# Substitutions in a minibinder against a bacterial heme-binding protein

The target is a bacterial heme-binding protein.

Target sequence: MTVTARSLKLTHAGALKALAAAAAKAEEIGVPQNVSIVDEGGNLLAFVRTDGARLLSRETSLSKAISAASHRQPTGRLDGAAEMKLAVASGGRLTNLPGGLPIVIDGVCVGGVGVGSGTGAEDVIVARAALAAIGADDQTP

Starting minibinder: SSRARRMMDEAAEGLTPEQRRTLGTIFYQYLDDYRYEDKAEAAREFKKVVRSFFEAAGIDDPASFRSLLKLLDNDKFVDFLMALAQ

Predicted starting complex, target first:
Amino acid sequence: MTVTARSLKLTHAGALKALAAAAAKAEEIGVPQNVSIVDEGGNLLAFVRTDGARLLSRETSLSKAISAASHRQPTGRLDGAAEMKLAVASGGRLTNLPGGLPIVIDGVCVGGVGVGSGTGAEDVIVARAALAAIGADDQTP
Amino acid sequence: SSRARRMMDEAAEGLTPEQRRTLGTIFYQYLDDYRYEDKAEAAREFKKVVRSFFEAAGIDDPASFRSLLKLLDNDKFVDFLMALAQ
């Protein structure tokens, strides 16, 4: 029996690379975005607000990233009753709103990406670009 | 703005400060994520949010519930909410 294990960890360099790709995708589609990248513990590794993105989405992009990392699945999959209970229990720190995707590399969830300011579909497009840039598994909501 | 904040605080005076803060955070999440075609749609959707919030939080305060629903019939307040999504 051991009390420790090796784990795959997302580096800040990986997070910055994913972030840059998300920012570039947001510019390509013409939708300003807030993008947050967190590690598996929900710790913020990187954040960008592209020019013109909504101020409110700073908070929601982070909540989506943490939620995706925590649940190890895209945000948006809970039903409405479960969604509101999650929001209430966490004081809004966790969310079921679409735009959060888990970062999965070699079968391991190493973090999450969260995107706000667009529609849910636009947010997911930008989040998927972040994943693709670092070779993470593609995720569809 | 400060006027819209006062309107929310008055409508929600029966809620604890923590409950008011949480409801406000939840409102911001829905404003960020959705595009509403008009104020009537926004009002309807946010009334569902208030109802769901009271149910999930277990709040049994009909006066606060009615006050918050009535606030969402105020065009100036709904304009303020939609402007925050800018």

All structures and binding changes described here are computed predictions, not measurements.

## T25N/D33K

T25N/D33K leaves predicted affinity essentially unchanged, and the starting design remains the template, the best design so far. Both positions lie in binder helix 2. Asn25 keeps threonine's contact with target Gly92 and adds a hydrogen bond to the Gly91 backbone. Lys33 trades aspartate's salt bridge to target Lys64 for one to Glu83, removing a like-charge approach to Asp123. Binder Gln29 also gains hydrogen bonds, yet these changes bring no net benefit.

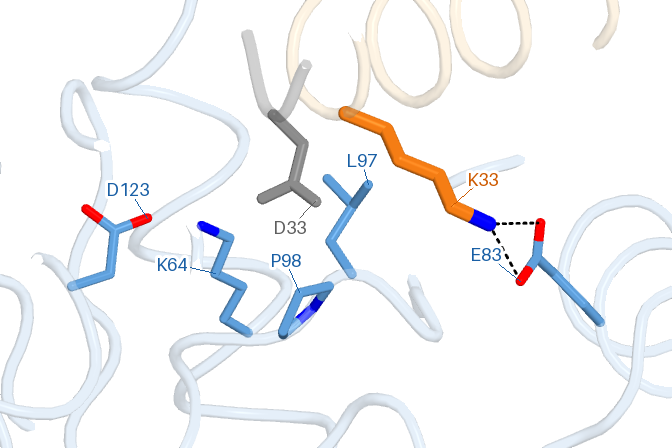
D33K near target Lys64, Glu83, Leu97 and Asp123, with the old side chain gray, the new one orange and target residues blue. Throughout, dashed lines are the polar contacts of just the one model drawn; the discussion ignores those that don't recur across predictions.

## S52T/A56L

With S52T/A56L, predicted affinity falls sharply. In the template's helix 3, Ser52 rests against target Met84, and Ala56 against Met84 and Lys85. The mutant has no reliable bound model. Both substitutions add branched bulk, which may crowd this patch.

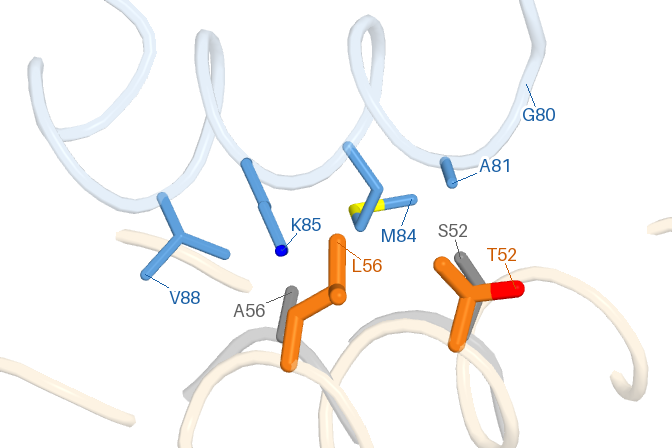
A56L and S52T, laid onto the template's pose, beside target Ala81, Met84, Lys85 and Val88.

## Y28D/S52E

Y28D/S52E causes a steep fall in predicted affinity, and the complex cannot be modelled with confidence. Tyr28, in binder helix 2, formerly lay against target Leu56, and Ser52 against Met84. Placing carboxylates beside these nonpolar side chains probably costs hydration without supplying a charged partner.

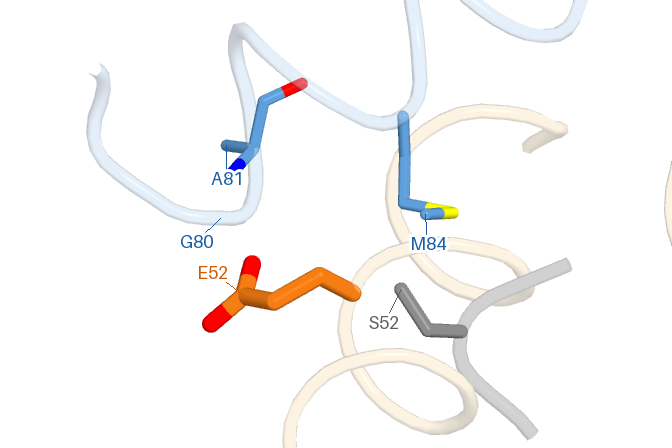
S52E beside target Gly80, Ala81 and Met84.

## D32E/S52E

Predicted affinity falls for D32E/S52E. Asp32 of binder helix 2 hydrogen-bonds to target Ser57, Thr60 and the Ser117 backbone, while its own backbone bonds to Arg54. The longer Glu32 keeps the Ser117 bond and reaches Lys64, but gives up the other hydrogen bonds and approaches the negative Asp123. Glu52 still touches target Met84. Aspartate's shorter reach seems better matched to this polar site, although Glu52 may share the blame.

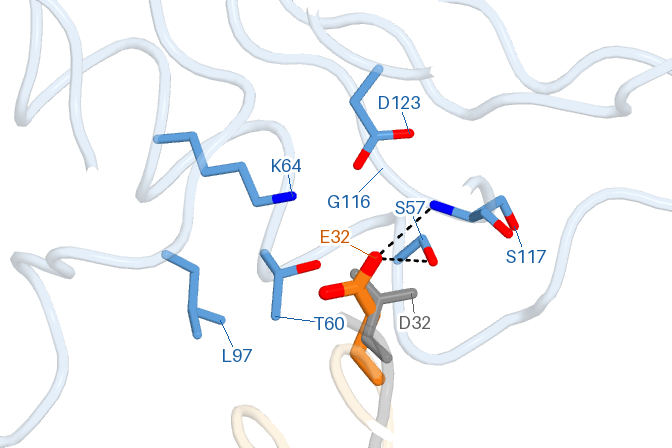
D32E among target Ser57, Thr60, Lys64, Ser117 and Asp123.

## I26M/L31M

The helix 2 mutant I26M/L31M lowers predicted affinity. Met26 covers target Met84 and Ala87, as isoleucine did. Met31, however, only grazes target Arg54, losing the hydrogen bond made by the Leu31 backbone, and binder Asp32 no longer sits against target Thr60. The flexible methionines may hold this stretch less precisely than the branched residues they replace.

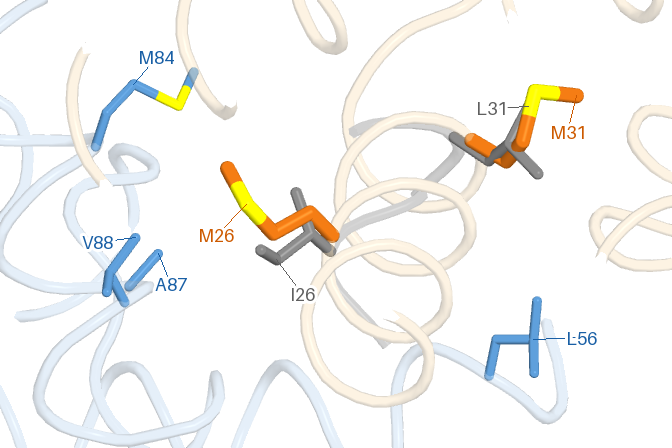
I26M and L31M with target Leu56, Met84, Ala87 and Val88.

## T25R

Predicted affinity rises with T25R, which becomes the template. Arg25 retains the contact with target Gly92 and adds a hydrogen bond to the Gly91 backbone, while binder Gln29 gains bonds to target Thr95 and the Leu94 backbone. A long hydrogen-bond donor plausibly suits the exposed backbone of this glycine-rich loop, despite the nearby positive charge of target Arg93. Asn25 made similar bonds without a net gain, so either D33K masked their value or arginine offers something more.

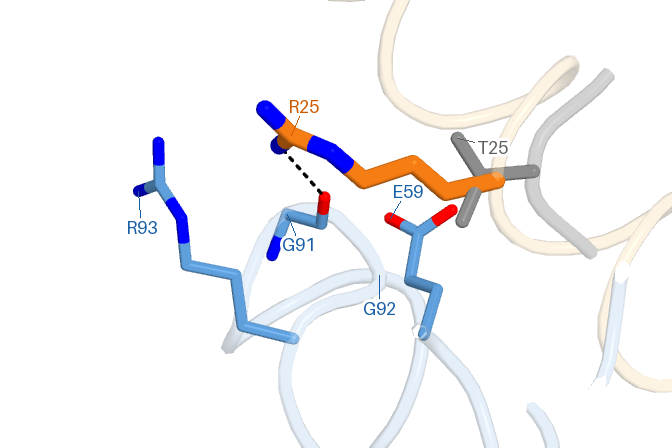
T25R beside target Glu59, Gly91, Gly92 and Arg93.

## Y28D/F53Y

Y28D/F53Y brings a large fall in predicted affinity. Asp28 still touches target Leu56, and Tyr53, in binder helix 3, keeps phenylalanine's contact with Val88 and also touches Met84. Since the contacts survive, the likely cost is chemical: a charge and a hydroxyl group now face nonpolar surfaces. Their separate effects are unknown.

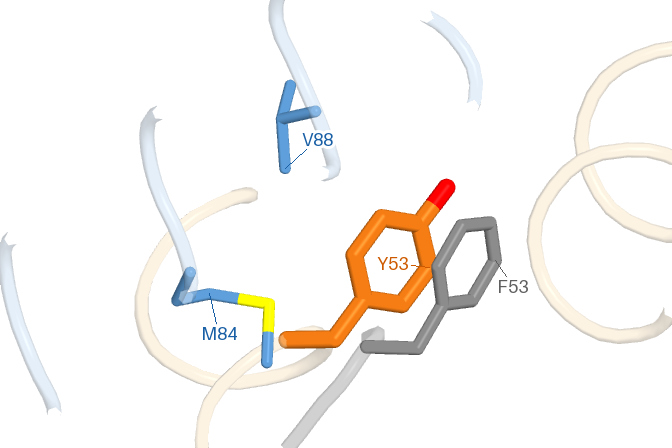
F53Y against target Met84 and Val88.

## D33H/K70D

D33H/K70D raises predicted affinity, and both substitutions enter the template. Asp33 lay against target Leu97, close to the like-charged Asp123. His33 removes that repulsion and extends the packing to Pro98, as a flat, largely neutral ring can. Binder Tyr34 and Ala57 gain contacts with target Leu97 and Val88, respectively. Position 70, in helix 4, makes no persistent contact with either side chain. Histidine is thus the more obvious explanation, but it is not tested alone.

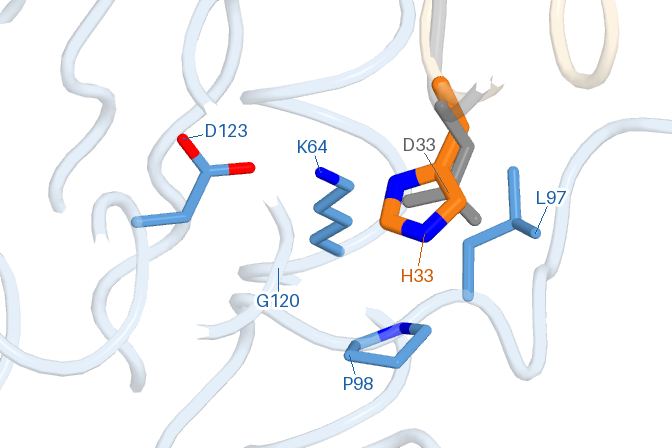
D33H with target Lys64, Leu97, Pro98 and Asp123.

## R25T/H33D

Restoring the original residues with R25T/H33D makes predicted affinity fall steeply. Thr25 loses the hydrogen bond to target Gly91. Asp33 forms a salt bridge with target Lys64, but leaves Pro98 and again approaches Asp123, while binder Tyr34 comes away from Leu97. The salt bridge apparently cannot repay these losses.

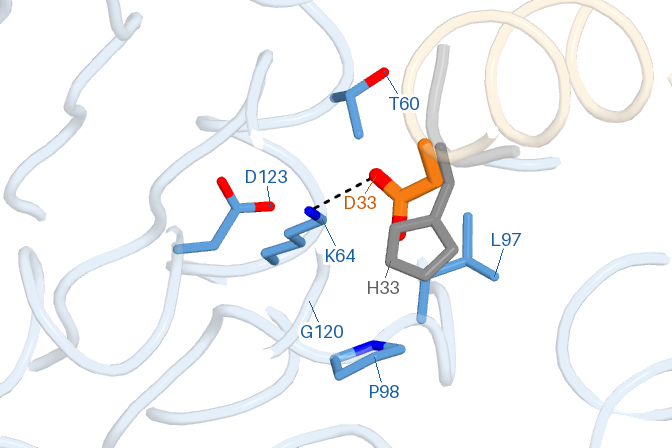
H33D near target Lys64, Leu97, Pro98 and Asp123.

## G24A/Y28G

For G24A/Y28G, predicted affinity rises, and the mutant takes over as the template. Position 24, in helix 2, has no lasting target contact before or after. Gly28 only brushes target Leu56 and Thr60, giving up tyrosine's packing on Leu56, and binder Gln29 loses its bond to target Thr95. The contacts do not explain the gain. Alanine may stabilize the helix, or removing the ring may ease the fit. Read alongside the Asp28 mutants, this suggests that a charge here is more harmful than a missing side chain.

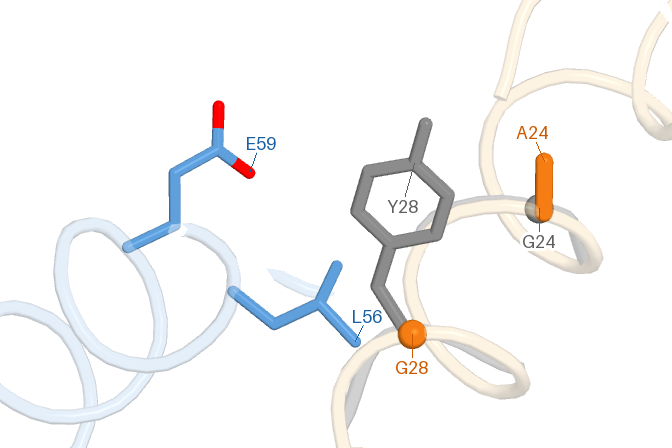
Y28G and G24A near target Leu56 and Glu59.

## D75P/A85I

Predicted affinity falls with D75P/A85I, both in binder helix 5. Position 75 stays clear of the target, though proline could disturb the helix. Ile85 keeps alanine's backbone hydrogen bond to target Arg54 and adds side-chain packing there. New nonpolar contacts appear elsewhere, but the bonds from binder Leu31 to target Arg54 and from binder His33 to target Lys64 disappear. The added packing seems to come at the expense of polar alignment.

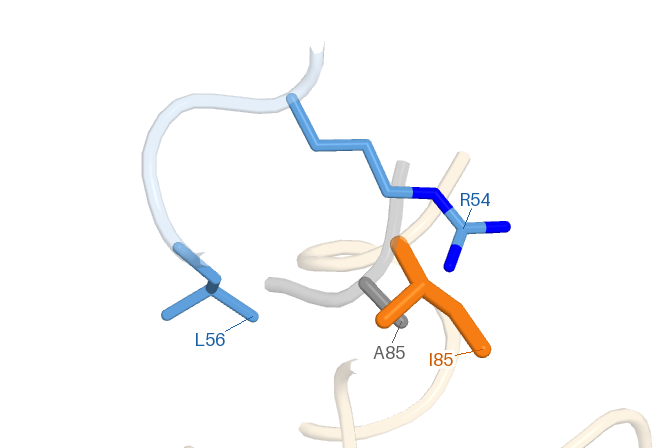
A85I beside target Arg54 and Leu56.

## V49W/A85L

V49W/A85L lowers predicted affinity greatly and yields no dependable bound structure. In the template, Val49 of helix 3 scarcely reaches target Met84, and the Ala85 backbone bonds to target Arg54. Either larger side chain could obstruct docking or disturb the binder's fold.

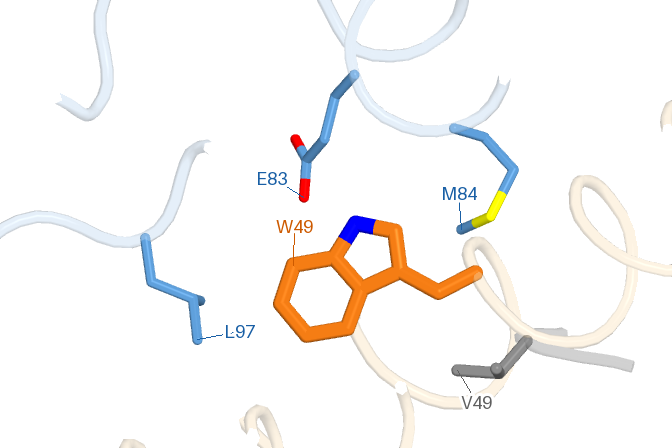
V49W near target Glu83, Met84 and Leu97.

## H33Y/R35F

A large fall in predicted affinity follows H33Y/R35F, for which the binding mode is uncertain. The template's His33 hydrogen-bonds to target Lys64 and lies against Leu97 and Pro98. Arg35, in the loop after helix 2, touches target Arg54 and bonds to the Ser117 backbone. Phenylalanine removes a like-charge pairing but has no side-chain donor, and tyrosine may be too long for histidine's site.

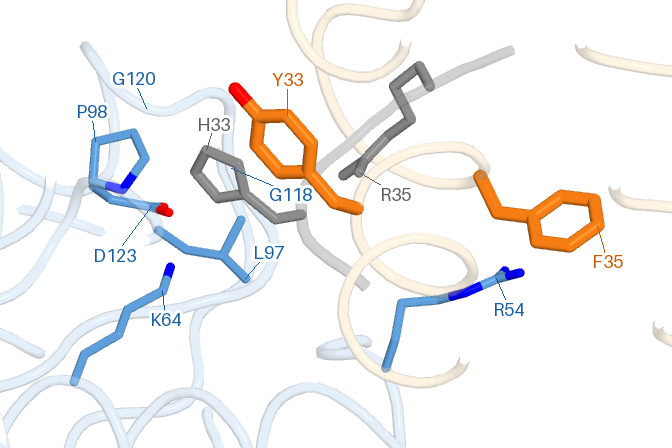
H33Y and R35F among target Arg54, Lys64, Leu97, Pro98 and Asp123.

## A42V

A42V has no appreciable effect on predicted affinity and is not retained. Neither residue at this helix 3 position makes a steady target contact. A salt bridge appears between binder Arg25 and target Glu59, without evident benefit.

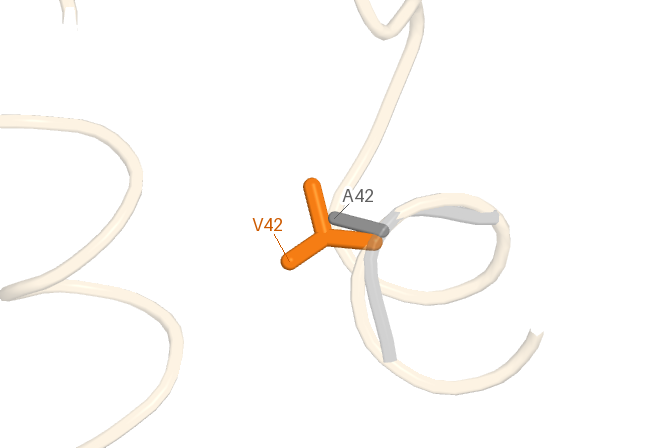
A42V, with no target residue close enough to be drawn.

## F80Y

Predicted affinity holds steady with F80Y, and the template stays as it is. Neither ring at this helix 5 position engages the target, so the added hydroxyl has no partner across the interface.

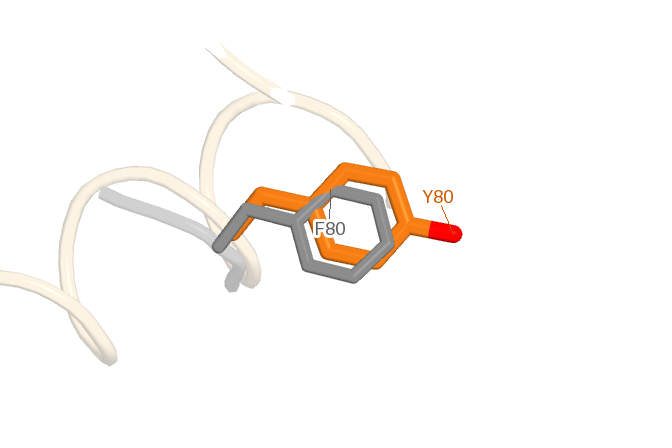
F80Y, with no target residue near enough to show.

## S52Q/A85I

With S52Q/A85I, predicted affinity falls markedly. Gln52 touches target Met84 as serine did, but Ile85 loses the backbone bond to target Arg54, as does binder Leu31. Both Ile85 mutants lose that Leu31 bond, suggesting that bulk at 85 disturbs the arrangement around Arg54. Every enlargement of Ser52 also accompanies a fall, though always alongside another substitution.

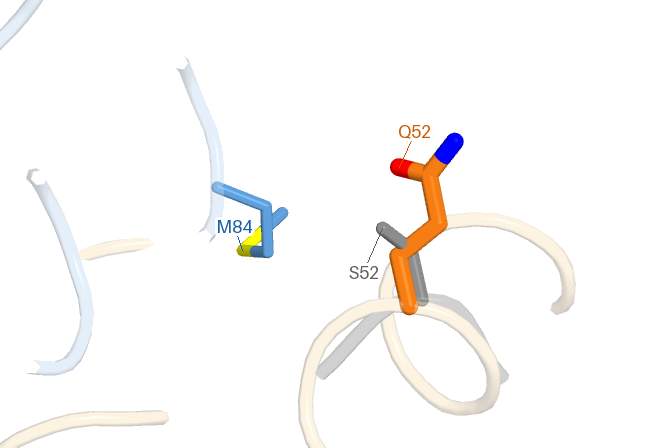
S52Q against target Met84.

## I26W/D32G

I26W/D32G sends predicted affinity far down, leaving no trustworthy model of the complex. Tryptophan adds considerable bulk where Ile26 fitted against target Met84 and Ala87. Glycine removes the carboxylate that bonded to target Ser57 and Thr60, and may loosen the helix. Either could account for the loss.

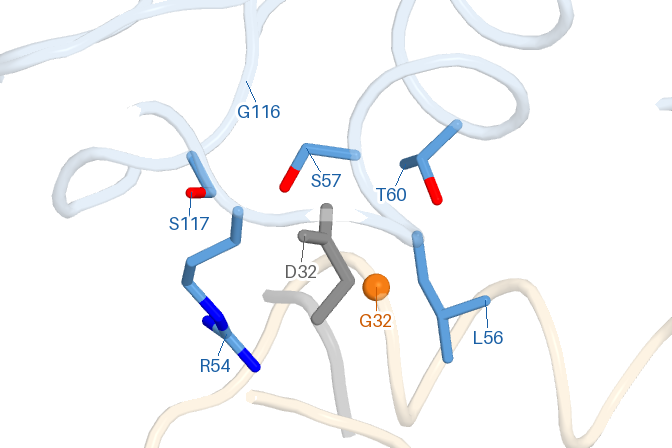
D32G among target Arg54, Leu56, Ser57, Thr60 and Ser117.

## R25T/H33D with Ala24 and Gly28

In this background, R25T/H33D again produces a large fall in predicted affinity. Thr25 lacks the bond to target Gly91, and Asp33 regains the Lys64 salt bridge while losing Pro98 and nearing Asp123. Binder Asp32 also loses its packing against target Leu56 and Thr60. The Arg25/His33 pair therefore appears valuable with or without Tyr28.

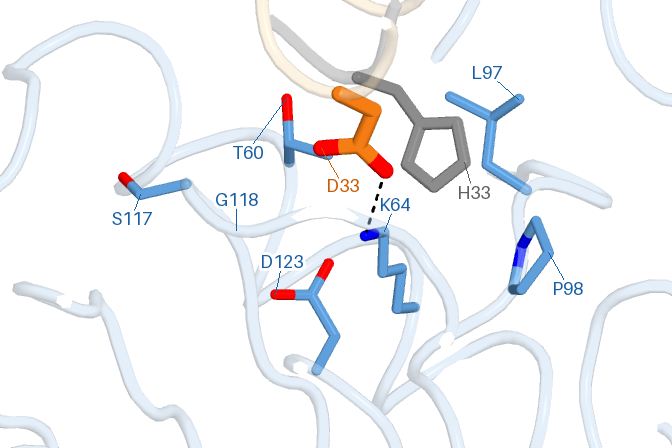
H33D with target Thr60, Lys64, Leu97, Pro98 and Asp123.

## The resulting design

The best design carries G24A/T25R/Y28G/D33H/K70D. Its interface is confidently modelled, and its predicted affinity is far above that of the starting design.

Final sequence: SSRARRMMDEAAEGLTPEQRRTLARIFGQYLDHYRYEDKAEAAREFKKVVRSFFEAAGIDDPASFRSLLDLLDNDKFVDFLMALAQ

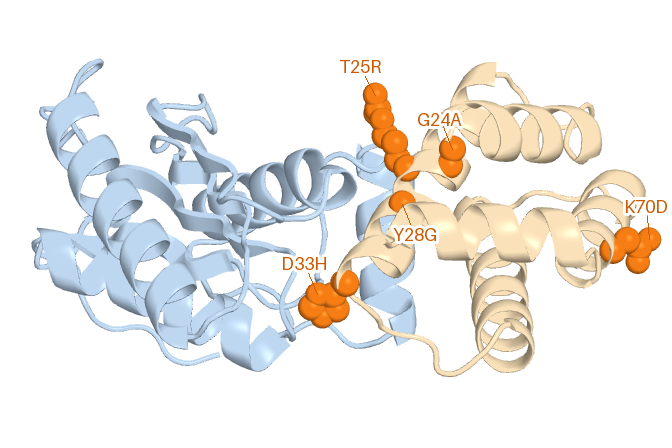
The final complex, with the target pale blue, the binder pale orange and side chains that differ from the start as orange spheres.

## What the target wants from a binder

Binder helix 2 carries most of the interface. The predictions favor arginine at 25, the only gain shown by a lone substitution, bonding to the target's Gly91 backbone while Gln29 bonds to that of Gly92. They favor a short carboxylate at 32 for target Ser57 and Thr60, and a compact polar ring at 33 for Lys64, Leu97 and Pro98. Glycine serves at 28, at least together with Ala24.

Around target Met84, Ala87 and Val88, the predictions favor keeping the nonpolar Ile26 and Phe53 and the small Ser52 and Ala56. Leu31 and a small residue at 85 preserve backbone bonds to target Arg54, and Arg35 supplies a donor for the Ser117 backbone.

On the evidence of paired substitutions, the predictions disfavor a carboxylate at 28 or 33, a change of length at 32, and added bulk at 26, 49, 52, 56 or 85. Conservative substitutions away from the interface, at 42 and 80, offer no predicted gain.